# Nanobody replacements against a DUF2470 domain-containing protein

The target is a DUF2470 domain-containing protein from Candidatus Kaiserbacteria bacterium.

Target sequence, possibly a single domain: MEKAVLYKVKPGQWNTWKEWCTEINTTLREEAILTLEEEQVLHELALGFSLGDDQYVIGFMQGECLPANTAHEINQKHRNMREQCLEKIDYAETLYNIQR

Starting nanobody, numbered sequentially along the chain: QVQLVETGGGLVQPGGSLRLSCAASGFDFDESMMGWARQVPGKGLEWVSYIFSSGRIYYQDSVKGRFTISRDNAKSTVYLQMNSLKPEDTAVYYCATYGYDDTTRTPFLSWGQGTQVTVSS

Backbone model:
Amino acid sequence: MEKAVLYKVKPGQWNTWKEWCTEINTTLREEAILTLEEEQVLHELALGFSLGDDQYVIGFMQGECLPANTAHEINQKHRNMREQCLEKIDYAETLYNIQR
Amino acid sequence: QVQLVETGGGLVQPGGSLRLSCAASGFDFDESMMGWARQVPGKGLEWVSYIFSSGRIYYQDSVKGRFTISRDNAKSTVYLQMNSLKPEDTAVYYCATYGYDDTTRTPFLSWGQGTQVTVSS
Repeated sequence: MEKAVLYKVKPGQWNTWKEWCTEINTTLREEAILTLEEEQVLHELALGFSLGDDQYVIGFMQGECLPANTAHEINQKHRNMREQCLEKIDYAETLYNIQR
Repeated sequence: QVQLVETGGGLVQPGGSLRLSCAASGFDFDESMMGWARQVPGKGLEWVSYIFSSGRIYYQDSVKGRFTISRDNAKSTVYLQMNSLKPEDTAVYYCATYGYDDTTRTPFLSWGQGTQVTVSS
């Protein structure tokens, strides 16, 4: 299955969110991959874009997408960073999905 | 073309100091994260320190209080001051940048060639 969520970035939090994403993609990357294996997530990414003066994030996951284990510090920090930086807007509906 | 050139490595006795420099070109240095990672013999690559454009800094626990990262945006250069060096600090030290390519709208991670640091009696 796949899940996609639309977020709006809270005022003044864009750089804070990007720095967190940088750490996920660099210094925390191996730890993040281990959590994806535990959650049976095959692919996770976050995409950002701007509309006017506002920034938005699309969070995407594909796989079984089991619930995150909240005992792991990386999962706790990820939740805290989402709450600090992002406002959840809506879930996306899958219209079609084709993979090679 | 992203280029990262490390200098300042060498042989030093335990307790000594070295200052690493990394001259950068070919990308927006002022907006990029800059950092240092090291390849310890027989081990994988590990992050030592990094500094964001915001000024936020990270240090690996084993180097806190001994190493200081800094950046000079006017010279497009990042530094690592290494004090109280120990034999376990012996490694090839790599400068790294995590930047954003405006054309592809994607992040990139690039590495320098590395400079050897040897701490030995």

All structures are computed, and every effect comes from comparing predicted interfaces rather than from measurement.

## Trial 1: F52L and S54E

F52L with S54E: predicted binding deteriorates sharply versus the starting design. In the binder's CDR2, F52 packs against target E19 and T22, and S54 hydrogen-bonds to E19. The variant cannot be placed reliably. Losing the ring or bringing a negative charge beside E19 could each be responsible.

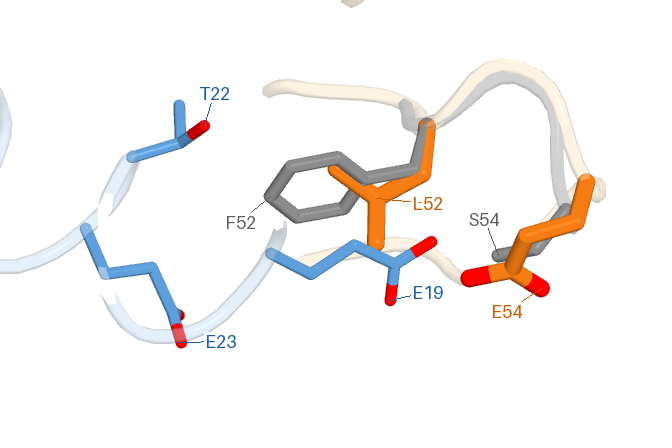
F52L and S54E overlaid on the earlier pose near E19, T22 and E23, with old side chains gray, new ones orange and target residues blue. The close-ups each come from a single predicted structure, whose polar contacts are dashed; a bond that most other predictions lack is treated as absent in the text.

## Trial 2: M33V, S54K, R56Y and Y98N

Basically, M33V, S54K, R56Y and Y98N push predicted binding far downward. The original residues span the site: M33 in CDR1 rests on target T22, S54 bonds to E19, R56 forms salt bridges with E19 and E23, and Y98 in CDR3 covers T22, N25 and T26. No dependable pose emerges, and the replacements cannot be judged separately.

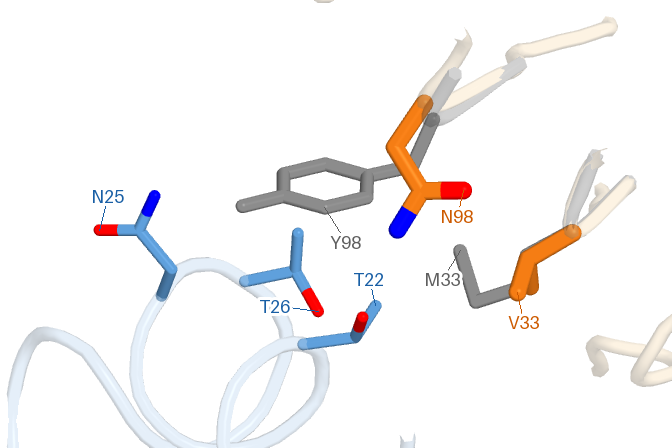
Y98N and M33V overlaid on the earlier pose near target T22, N25 and T26.

## Trial 3: M33F and Y98H

With M33F and Y98H in place, predicted binding rises. Where M33 reaches only target T22, F33 also covers T26 and T27, plausibly because a broad ring suits threonine methyl groups. H98 keeps the tyrosine's packing and its hydrogen bond to N25, and adds one to T22.

Elsewhere, binder Y100 settles against K18, while Y50 loses its contacts with E23 and its hydrogen bond to T27. Both replacements carry forward into the working design.

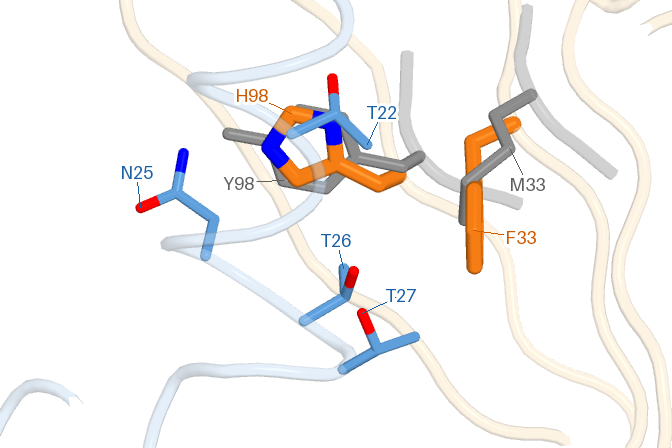
Y98H and M33F beside target T22, N25, T26 and T27.

## Trial 4: S53Q, Y100F, D102T and T106S

S53Q, Y100F, D102T and T106S: predicted binding improves over the working design. Q53 grazes target E19, where serine has no lasting contact, and F100 lies against K18 as tyrosine does. Positions 102 and 106 make no stable contact before or after.

Binder L109 loses its packing against T26, and R56 comes near the like-charged target K77. These contacts do not explain the gain, but all four replacements are kept.

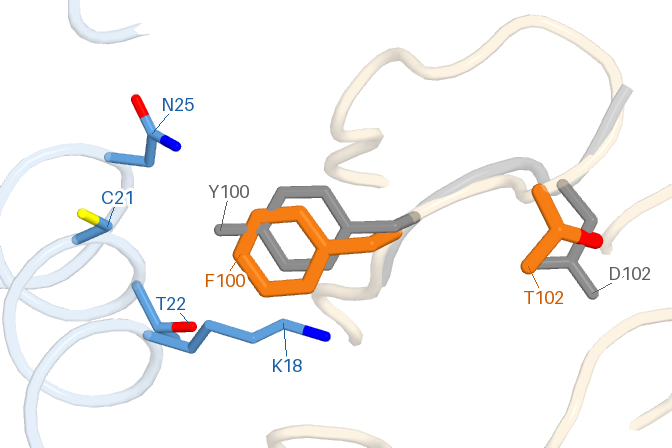
Y100F and D102T with target K18, C21, T22 and N25.

## Trial 5: Q53Y and R56K

Basically, Q53Y and R56K drive predicted binding steeply downward. Y53 finds a hydrogen bond to target N15, but K56 only brushes E19, and the salt bridges to E19 and E23 disappear. Binder H98 also loses its bond to T22, and F100 leaves K18. Arginine's broad charged tip may span the glutamates better than lysine's, although Y53 could share the blame.

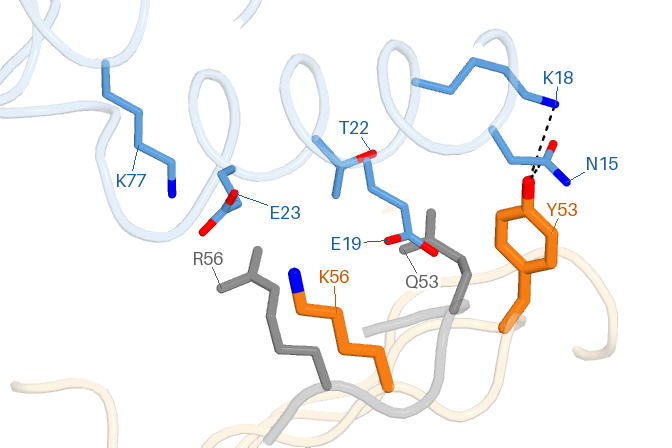
R56K and Q53Y with target N15, K18, E19, T22, E23 and K77.

## Trial 6: F52H

With F52H in place, predicted binding falls sharply. Binder F52 lies across target E19, T22 and E23 in the working design, and the histidine variant has no trustworthy pose. A smaller, more polar ring probably covers the carbon atoms of these helical side chains poorly.

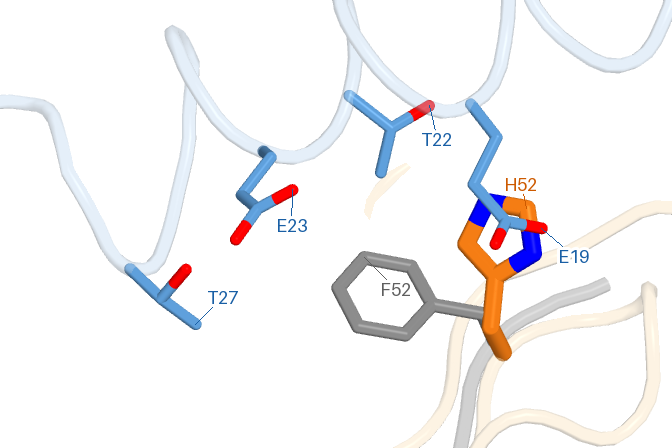
F52H overlaid on the earlier pose near target E19, T22, E23 and T27.

## Trial 7: F33N and S54K

F33N with S54K: predicted binding deteriorates greatly versus the working design. The pair removes the ring over target T22, T26 and T27 along with the serine that bonds to E19. The variant's placement is uncertain, so the damage cannot be traced to either position.

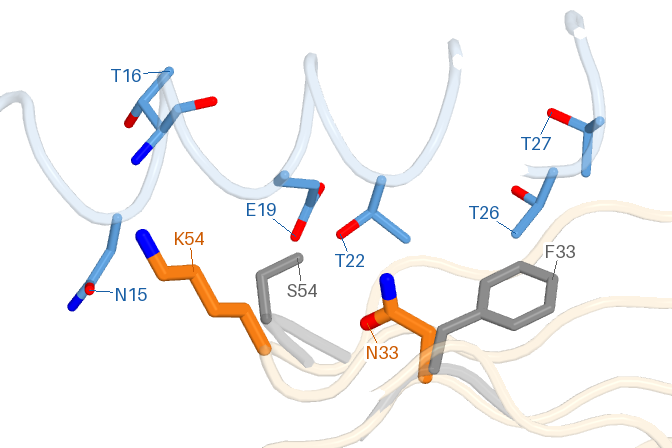
F33N and S54K overlaid on the earlier pose near target E19, T22, T26 and T27.

## Trial 8: F33R

Basically, F33R pushes predicted binding a long way down, leaving no reliable pose. Binder F33 covers the uncharged target residues T22, T26 and T27. Arginine likely gives up that flat packing and brings a charge that threonines cannot neutralize.

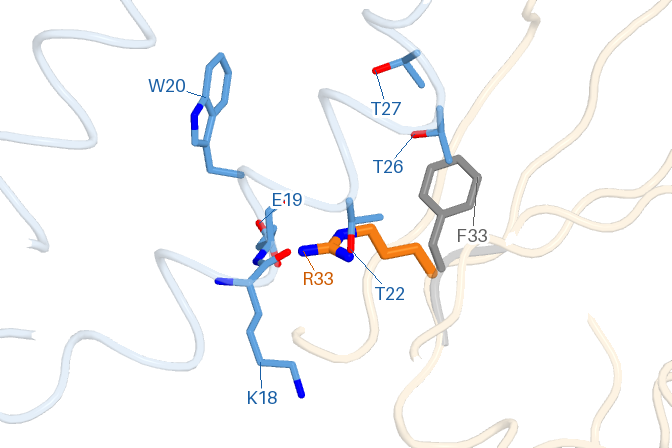
F33R overlaid on the earlier pose near target E19, T22, T26 and T27.

## Trial 9: S54T, F100P, P107T and L109F

With S54T, F100P, P107T and L109F in place, predicted binding falls steeply. Beforehand, S54 bonds to target E19, F100 rests on K18, and P107 and L109 skim the area around N25. The variant has no convincing pose. Adding one proline and removing another may reshape CDR3, but no replacement is isolated.

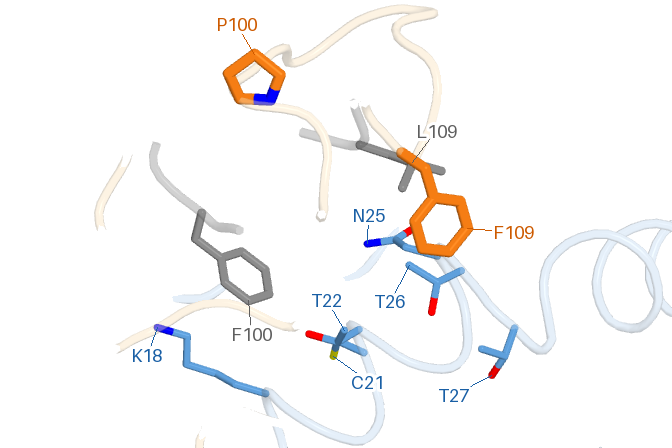
L109F and F100P overlaid on the earlier pose near target K18, T22, N25 and T26.

## Trial 10: S54T

S54T: predicted binding deteriorates versus the working design. Threonine keeps the hydrogen bond to target E19, and binder R56 gains packing against that glutamate. The contacts do not account for the decline, though the added methyl group may fit awkwardly.

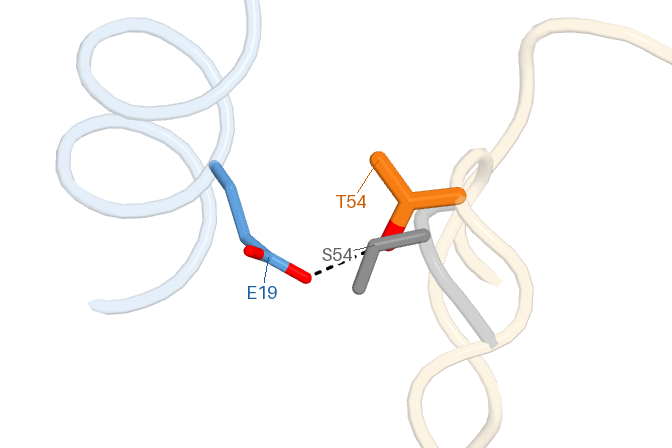
S54T beside target E19.

## Trial 11: S54R

Basically, S54R sends predicted binding far downward. A positive charge might seem a natural partner for target E19, yet replacing the serine that bonds to it leaves no credible pose. Together with the threonine result, this suggests that small size matters more than opposite charge at binder position 54.

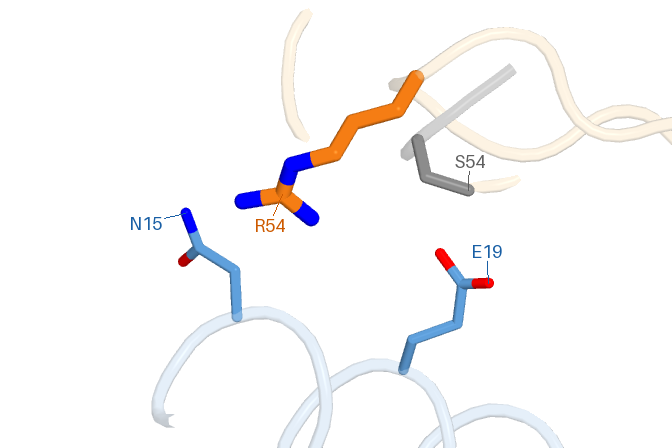
S54R overlaid on the earlier pose near target N15 and E19.

## Trial 12: H98Y

With H98Y in place, predicted binding falls markedly. The restored tyrosine still packs against target T22, N25 and T26 and bonds to N25. However, the hydrogen bond to T22 is gone, and binder F100 loses K18. Histidine's compact ring, with a nitrogen on each side, appears better suited to linking T22 and N25.

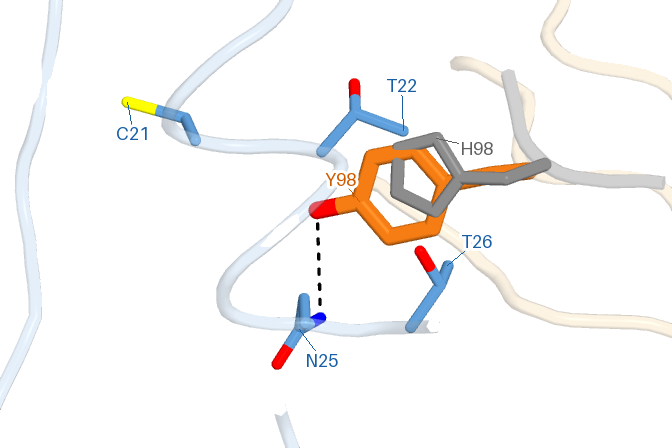
H98Y beside target C21, T22, N25 and T26.

## Trial 13: F33M, H98Y, F100Y and S106T

F33M, H98Y, F100Y and S106T: predicted binding deteriorates heavily versus the working design. All four restore starting residues. M33 reaches only target T22, Y98 lacks the bond to T22, Y100 does not hold K18, and position 106 still has no lasting contact.

Binder Y50 regains its hydrogen bonds to E23 and T27, and L109 packs against T26 again, but these evidently do not compensate.

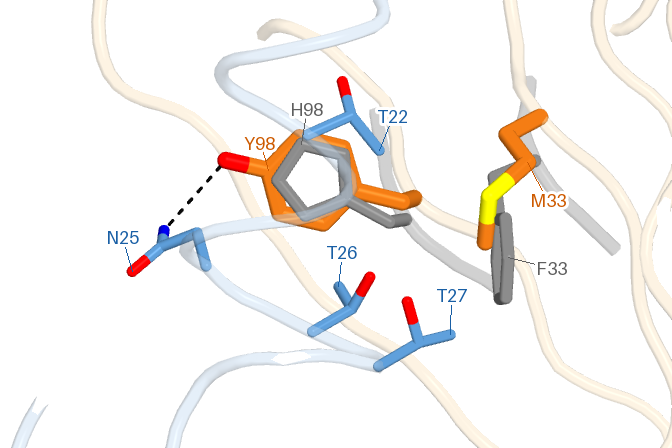
H98Y and F33M beside target T22, N25, T26 and T27.

## Trial 14: H98L and F100W

Basically, H98L and F100W push predicted binding sharply downward. Leucine preserves the packing against target T22, N25 and T26, but its side chain cannot form histidine's hydrogen bonds. W100 loses K18, while binder L109 gains packing against T26. Packing alone seems insufficient at position 98, although the bulkier tryptophan may contribute.

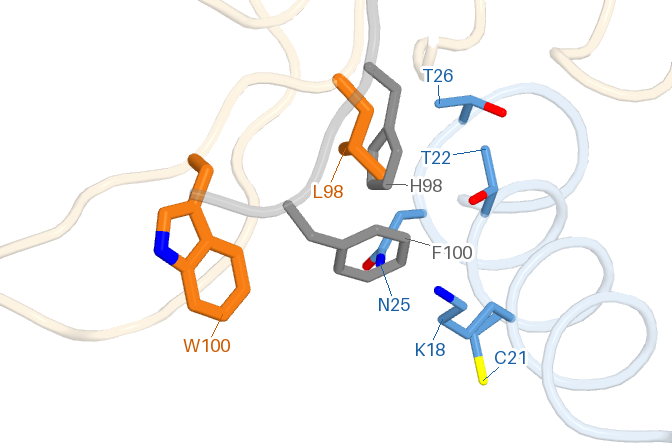
H98L and F100W with target K18, C21, T22, N25 and T26.

## Trial 15: Y50W, S54Y, H98Y and P107T

With Y50W, S54Y, H98Y and P107T in place, predicted binding falls a long way. Larger rings replace Y50 against target T27, S54 at E19 and H98 at T22 and N25, while P107 gives way to threonine. No reliable pose results. H98Y is already costly alone, so the other replacements remain hard to judge.

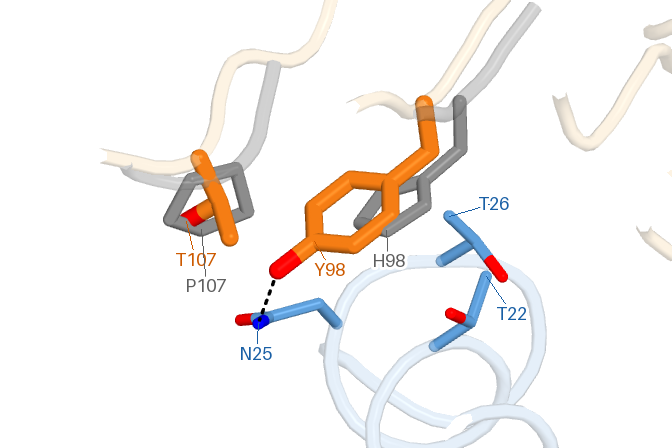
H98Y and P107T overlaid on the earlier pose near target T22, N25 and T26.

## Trial 16: Y50G

Y50G: predicted binding improves over the working design. Glycine gives up the tyrosine's packing against target T27 and makes no lasting contact itself. Instead, binder framework residue W47 gains a hydrogen bond to the backbone of T26, while Q53 bonds to E19 through its own backbone and packs against T22. Removing the ring probably lets its neighbors settle closer to the target. Y50G is kept.

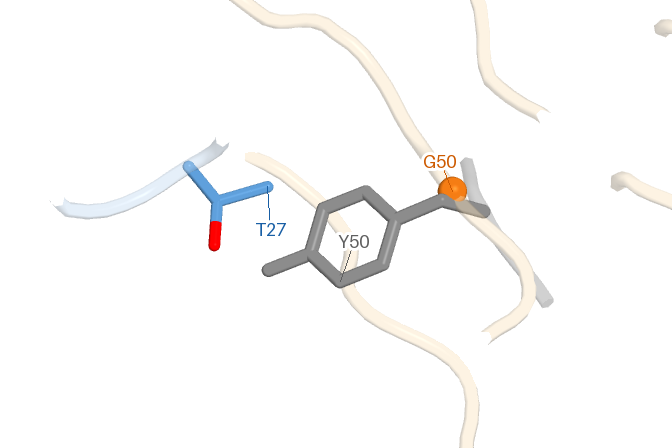
Y50G beside target T27.

## The final design

The best design combines M33F, Y50G, S53Q, Y98H, Y100F, D102T and T106S. Its interface is confidently modelled, and its predicted binding is far better than the starting nanobody's.

Final sequence: QVQLVETGGGLVQPGGSLRLSCAASGFDFDESFMGWARQVPGKGLEWVSGIFQSGRIYYQDSVKGRFTISRDNAKSTVYLQMNSLKPEDTAVYYCATHGFDTTTRSPFLSWGQGTQVTVSS

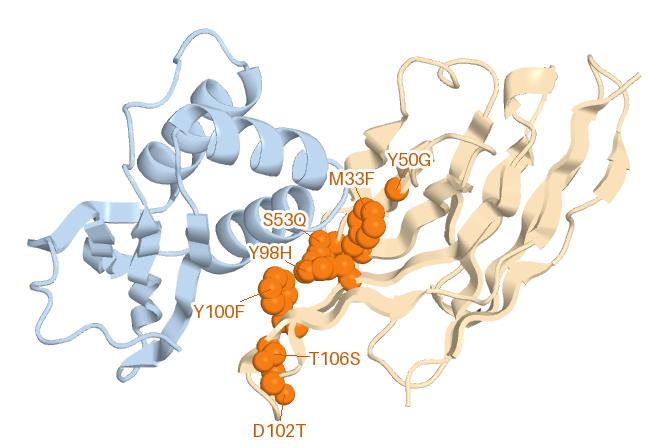
The whole final complex, with the target pale blue, the binder pale orange and side chains that differ from the start as orange spheres.

## What this target wants from a binder

The predictions favor aromatic packing along the target's helix and the adjoining T26 and T27, combined with well-placed polar groups. Binder F33 covers T22, T26 and T27, F52 covers E19, T22 and E23, and F100 rests on K18. W47 and Y58 add packing at the threonine loop, though neither is varied.

For polar contacts, the predictions favor histidine at 98 to bond with T22 and N25, a small serine at 54 for E19, and arginine at 56 to bridge E19 and E23. Glutamine at 53 also reaches E19 and T22, and glycine at 50 appears to make room for neighboring contacts.

Single replacements argue against arginine at 33, histidine at 52, threonine or arginine at 54, and tyrosine at 98. Lysine at 56, leucine at 98, and tryptophan or proline at 100 are also suspect, but appear only in combinations. Throughout, the predictions favor a side chain that fits its place over one that merely adds bulk or opposite charge.